Q: The target is UPF0235 protein SYN_00105 from Syntrophus: MFVIPIQERKNGVSFCVHVLPRSAKCALAGAQEGALRIKLTAPPVDGKANDECLEFLAGILGVKKGQMDIISGHTSRRKIVQIMNVPREPLENRLSTLLQDKLSGKDGRKDTASGRKA

The starting nanobody, numbered sequentially along its chain, is: QVQLVETGGGLVQPGGSLRLSCTASGFTFRYAAMTWYRQAPGKQRELVAVIEAVLDTINYTDSVRGRFTISRDNTKNMVYLQMNSLKPEDTAVYYCNVVLNTSWGQGTQVTVSS

This is the structural model for those sequences.
């Protein structure tokens, strides 16, 4: 299992993200080399990938997009993302769940409750 | 700002059903993991169900598995909790939330009594 280093900051946390642009859909792609890997649909031009990166992360982490900023790597696929007003431990627990749980659906898939057990 | 409005609670007899609804705003709903919690009088708030968007998974606490169904409608930014075979111990205020969010709505009261 790969570990994503979380840096504590004055009013929040930061961590490294590796963006895979021009994908068919936004998705998690695991963790590697200390970075959370995410697939984005946007091309890597005019900040579109950066905006989509923050929108995707805000959604999967349940925070406001305005709490988030890219503080390094604006033109790089490897970026440092900061999240204000989130403690380190809850974020680590959420990321662990996201990276581990893609291999099992404990109570089935979200759209299969009526027709199948899985 | 994240806003969560729960509706659909009420008084119901044991064995009955209720459908709770949650309207959510202030975040990108289509990627969000949405939750239902409940809090009975004198008890701590407890997780009831989680519906993931990105992971495409659903999880329930053991006491409701098989009786409750969580679902979502990404076009309406809504989450639902269908509650069947209700028992007196399901009596609580029910809250929806998004993971990591620490602010709560007013909740909706569910009372199961004969």
């Amino acid at each position: 299992m790969f570990v994503i280093p979380i840096q504590e900051r004055k009013n929040g946390v930061s961590f490294c993200v590796h963006v895979l642009p021009r994908s068919a859909k936004c998705a998690l792609a695991g963790a590697q080399e200390g970075a959370l890997r995410i697939k984005l649909t946007a091309p890597p031009v005019d900040g579109k990938a950066n905006d989509e990166c923050l929108e995707f992360l805000a959604g999967i982490l349940g925070v406001k997009k305005g709490q988030m900023d890219i503080i390094s790597g604006h033109t790089s696929r490897r970026k440092i993302v900061q999240i204000m007003n989130v403690p380190r431990e809850p974020l680590e627990n959420r990321l662990s769940t996201l990276l581990q749980d893609k291999l099992s659906g404990k109570d089935g898939r979200k759209d299969t409750a009526s027709g199948r057990k899985a | 700002q994240v806003q969560l409005v729960e509706t659909g609670g009420g008084l119901v007899q044991p064995g009955g059903s209720l459908r709770l609804s949650c309207t959510a705003s202030g975040f990108t709903f289509r990627y969000a993991a949405m939750t239902w919690y409940r809090q009975a009088p004198g008890k701590q708030r407890e997780l009831v169900a989680v519906i993931e968007a990105v992971l495409d998974t659903i999880n329930y606490t053991d006491s409701v598995r098989g009786r409750f169904t969580i679902s979502r409608d990404n076009t309406k930014n809504m989450v639902y909790l269908q509650m069947n075979s209700l028992k007196p111990e399901d009596t609580a205020v029910y809250y929806c939330n998004v993971v990591l969010n620490t602010s709560w709505g007013q909740g909706t009261q569910v009372t199961v009594s004969s």

A: Every structure here, and every verdict on whether a change helps, hurts or leaves binding alone, is computed rather than measured.

Q: What does E52Y, in the nanobody's CDR2, do?

A: It is predicted to diminish binding. E52 forms a salt bridge with the target's R94, whereas the tyrosine candidate cannot be placed reliably on the target. Losing the negative charge is a likely cause, though the ring's bulk may also matter. The starting design remains the reference.

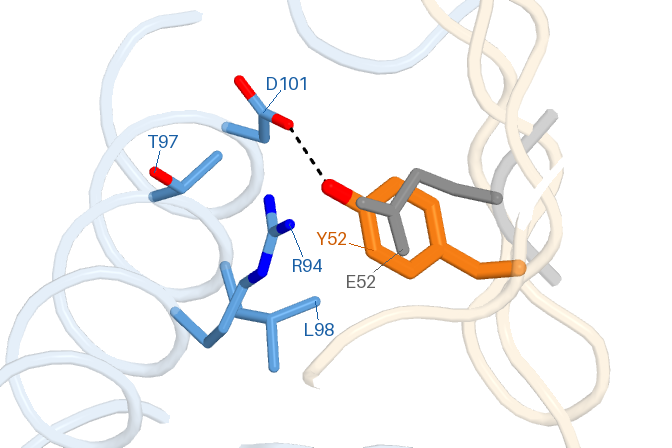
E52Y beside target R94, T97, L98 and D101, with the old side chain in gray, the new one in orange and target residues in blue. Here and below, any dashes link polar atoms that lie close in one sampled model; some don't hold up in repeat predictions, and the text doesn't count them.

Q: And E52Q together with D56Q, also in CDR2?

A: This pair is also predicted to diminish binding, and its placement is uncertain. Glutamine keeps roughly the shape of E52 but cannot form its salt bridge with target R94. D56, which rests against target K110, loses its charge too, so neither change can be blamed alone.

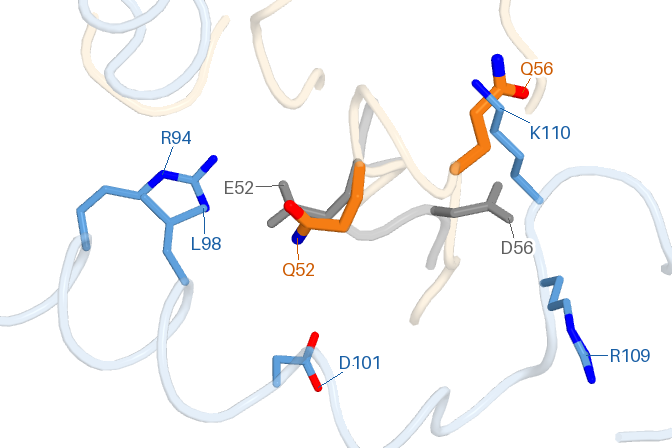
E52Q and D56Q laid onto the reference pose, near target R94, L98, D101, R109 and K110.

Q: What about V98L in CDR3?

A: It is predicted to boost binding greatly, and this candidate becomes the reference. Both side chains lie against target G62, but with leucine the nanobody settles differently. Its T28 gains a hydrogen bond to target E55, its A33 gains a backbone hydrogen bond with target G59, and V2 replaces Q1 against target K64. Binder R30 loses its salt bridge to E55, and binder V54 leaves target L28. The benefit probably comes from this overall reseating.

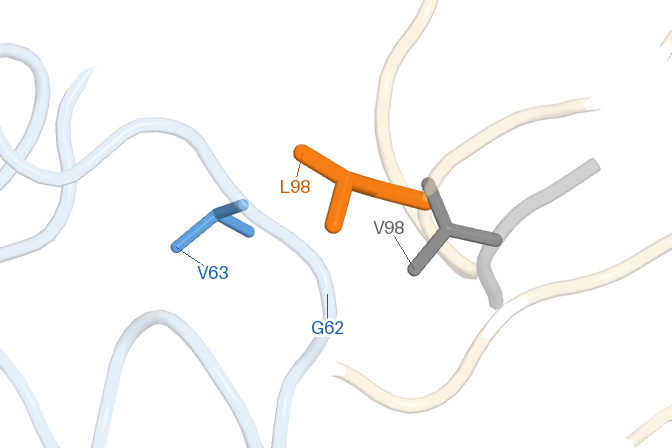
V98L with target G62 and V63.

Q: How does Y31N in CDR1 fare?

A: It is predicted to diminish binding sharply. Y31 lies against target C26, E55 and F56 and makes a backbone hydrogen bond with target I60. Asparagine only grazes target G59 and I60, and the nanobody shifts. A small polar group apparently cannot replace the ring's broad surface.

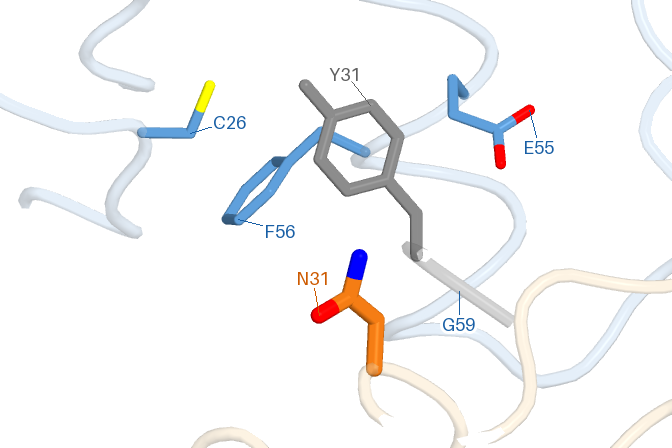
Y31N among target C26, E55, F56 and G59.

Q: What happens with L100P in CDR3?

A: Predicted binding diminishes steeply, and no dependable arrangement emerges. L100 nestles among target V63, P90, L91 and R94 while its backbone hydrogen-bonds with target G62. Proline is shorter, constrains the loop and has no backbone NH to donate, so it could spoil both roles.

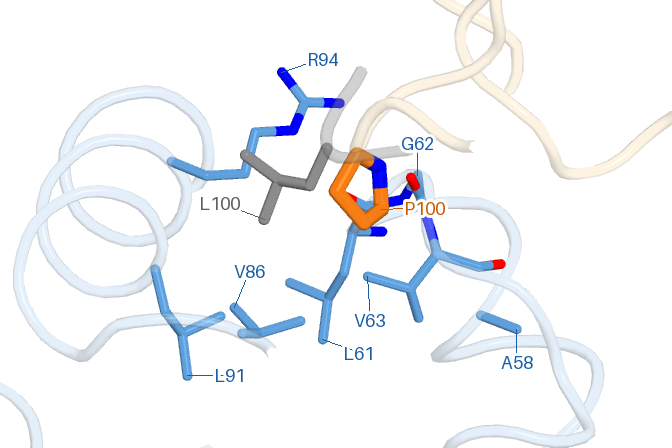
L100P laid onto the reference pose, amid target A58, L61, G62, V63, V86, L91 and R94.

Q: And L100K combined with its neighbor N101D?

A: Together they are predicted to diminish binding severely, again without a trustworthy placement. In the reference, both residues make backbone hydrogen bonds with target G62, and N101 also leans on target K64. Lysine would bring a charge into the largely nonpolar site of L100, close to target R94. That is a plausible cause, but the aspartate's share is unknown.

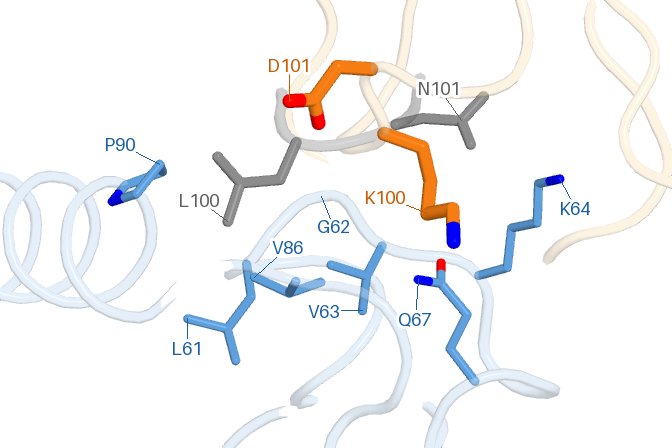
L100K and N101D laid onto the reference pose, near target L61, G62, V63, K64, Q67, V86 and P90.

Q: What does S103R do at the end of CDR3?

A: The change is predicted to diminish binding. Serine hydrogen-bonds to target K64, while arginine hardly reaches it. A small hydroxyl seems a better partner for that lysine than another long, positive side chain.

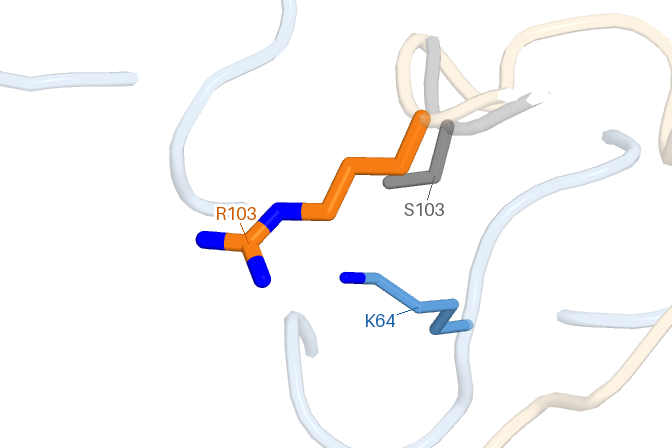
S103R next to target K64.

Q: How about L100F?

A: Phenylalanine is predicted to diminish binding. It keeps the leucine's contacts and extends to target L61 and V86, and binder V99 now meets target G62. However, binder N101 loses its backbone hydrogen bond with G62, and binder S103 loses its bond to target K64. The larger ring seems to fit at the expense of the rest of the loop.

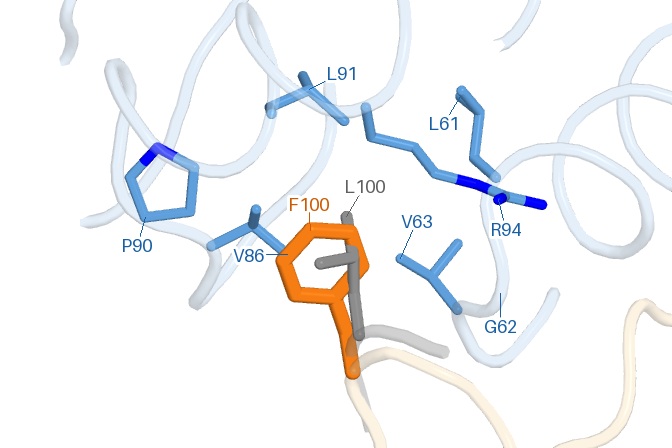
L100F surrounded by target L61, G62, V63, V86, P90, L91 and R94.

Q: Back in CDR1, what comes of Y31V?

A: It is predicted to diminish binding greatly. Valine only brushes target E55 and G59, giving up the tyrosine's hold on target C26, F56 and I60. The nanobody moves, and despite new contacts elsewhere, its T28 lets go of E55. Alongside Y31N, this suggests that the position needs size, and that being nonpolar is not enough.

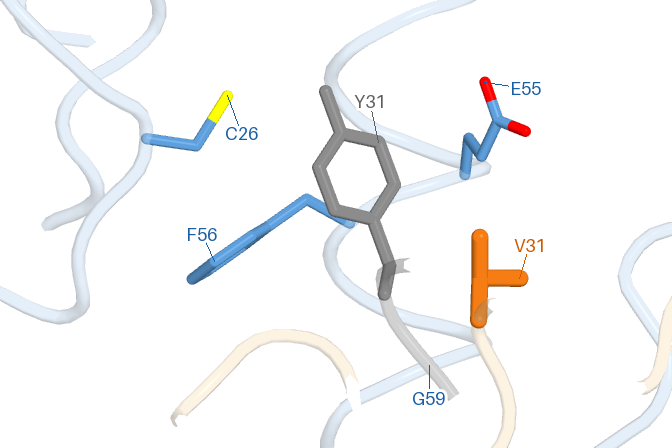
Y31V among target C26, E55, F56 and G59.

Q: What about L55Y in CDR2?

A: Predicted binding is essentially unchanged, so the reference stays. Tyrosine keeps the leucine's contact with target L98, and also lies against target L28 and hydrogen-bonds to its backbone. The nanobody shifts somewhat, and the contacts do not explain why these additions bring no gain.

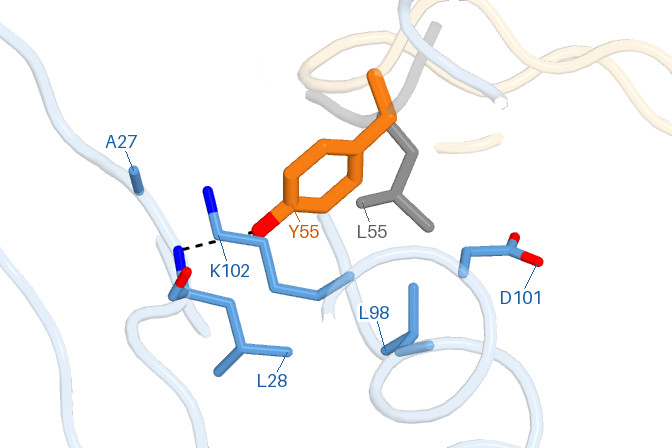
L55Y near target A27, L28, L98, D101 and K102.

Q: And T57S in the same loop?

A: It is predicted to leave binding about the same and is not kept. Threonine only skims target D101, and serine only skims target G108, R109 and K110. With so little contact, the missing methyl group probably matters little.

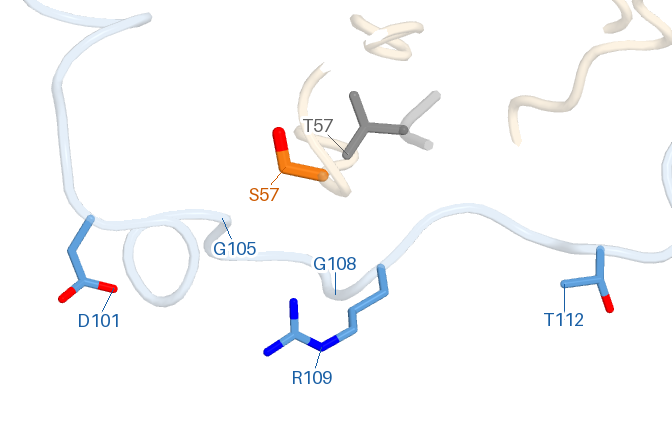
T57S with target D101, G105, G108, R109 and T112.

Q: What does A32T in CDR1 do?

A: Threonine is predicted to boost binding, making this candidate the new reference. Alanine scarcely meets target G59, whereas threonine sits against it, and binder L100 gains contact with target L61. Filling the space beside a glycine seems to outweigh two losses: binder A33's backbone hydrogen bond with G59 and binder N101's contact with target K64.

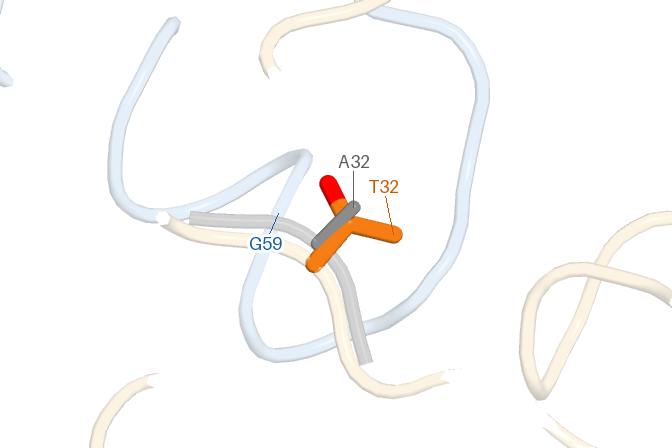
A32T facing target G59.

Q: What if the nanobody takes T32G and L98V together?

A: The combination is predicted to diminish binding drastically, leaving its position on the target unresolved. Both changes shrink side chains that cover target glycines, T32 at G59 and binder L98 at G62. The earlier gain from V98L suggests that returning to valine is costly, but this candidate cannot separate the two effects.

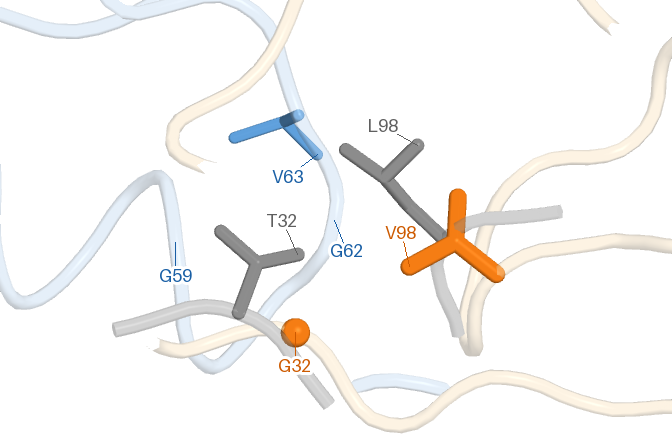
T32G and L98V with target G59, G62 and V63.

Q: How does I58T in CDR2 turn out?

A: It is predicted to diminish binding. Isoleucine makes only glancing contact with target R109 and D111, and threonine with target K106 and D111. Elsewhere, binder A33 regains its bond with target G59, but binder V54 loses target F56 and I60, and binder L55 loses target L98. Isoleucine may therefore help by holding CDR2 in shape.

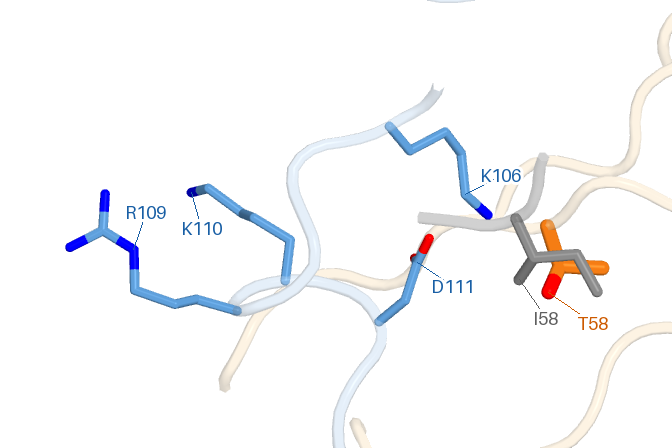
I58T near target K106, R109, K110 and D111.

Q: And T28G in CDR1?

A: Glycine here is predicted to diminish binding. Threonine rests on target E55 and hydrogen-bonds to it, and glycine can do little of either. Binder R30 recovers its salt bridge with E55 and binder A33 its bond with target G59, but these apparently do not make up the loss.

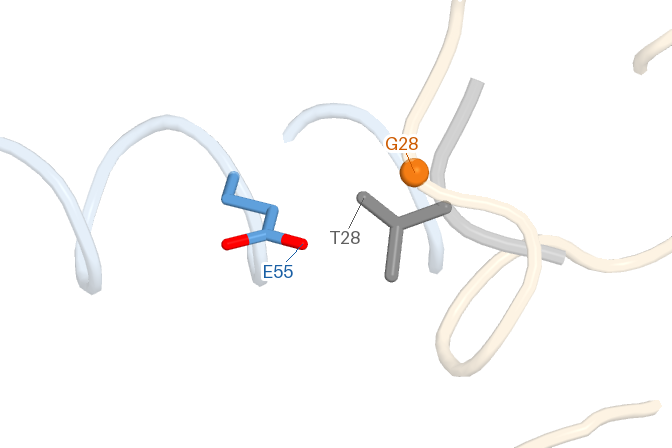
T28G beside target E55.

Q: What about D56S with N59R, both in CDR2?

A: The pair is predicted to boost binding and becomes the reference. N59 merely grazes target D111, while arginine forms a salt bridge with target D101. D56 lightly touches target K106, R109 and K110, and serine just K106. Binder A33 also regains its backbone hydrogen bond with target G59. The new salt bridge is an appealing explanation, but neither change is tested alone.

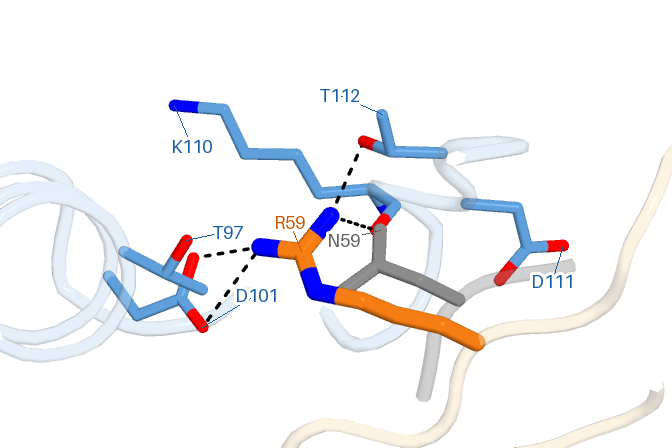
N59R with target T97, D101, K110, D111 and T112.

Q: Which design comes out best overall?

A: That last candidate, carrying A32T, D56S, N59R and V98L. It is predicted to bind far better than the starting nanobody, and its interface is modelled with confidence.

Its sequence is: QVQLVETGGGLVQPGGSLRLSCTASGFTFRYTAMTWYRQAPGKQRELVAVIEAVLSTIRYTDSVRGRFTISRDNTKNMVYLQMNSLKPEDTAVYYCNLVLNTSWGQGTQVTVSS

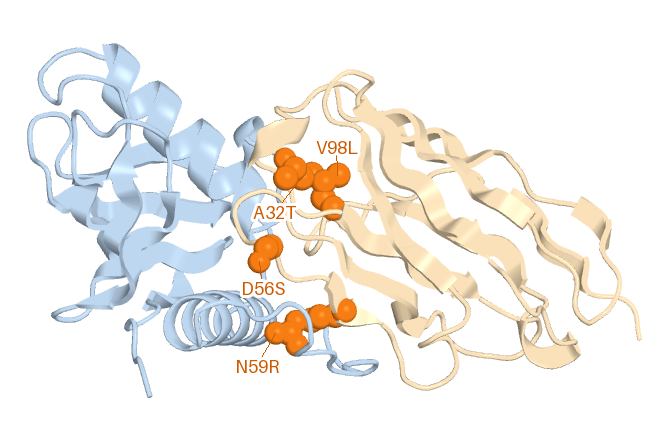
The final complex, with the target in pale blue, the nanobody in pale orange and side chains that differ from the start as orange spheres.

Q: So what does this target want from a binder?

A: The predictions favor close packing along the target's helix from E55 to L61 and the loop that follows. On the binder, that means a large ring at Y31 against target C26, E55 and F56, threonine at 32 over target G59, and leucine at 98 over target G62. Binder L100 suits the nonpolar site around target V63, P90 and L91, with its backbone and that of binder N101 bonding to target G62.

Around this core, they favor small hydroxyl side chains at binder T28 and S103, facing target E55 and K64, and an acid at binder 52 for target R94. Arginine at binder 59, paired with target D101, is favored in combination with S56. Binder positions 55 and 57 tolerate the substitutions tried, while 58 prefers isoleucine to threonine.

The predictions weigh against shrinking binder positions 28, 31 or 98, replacing the acid at 52, putting arginine at 103, or giving 100 a proline, a larger ring or, probably, a charge. Added contacts do not by themselves improve predicted binding, particularly when they displace hydrogen bonds nearby.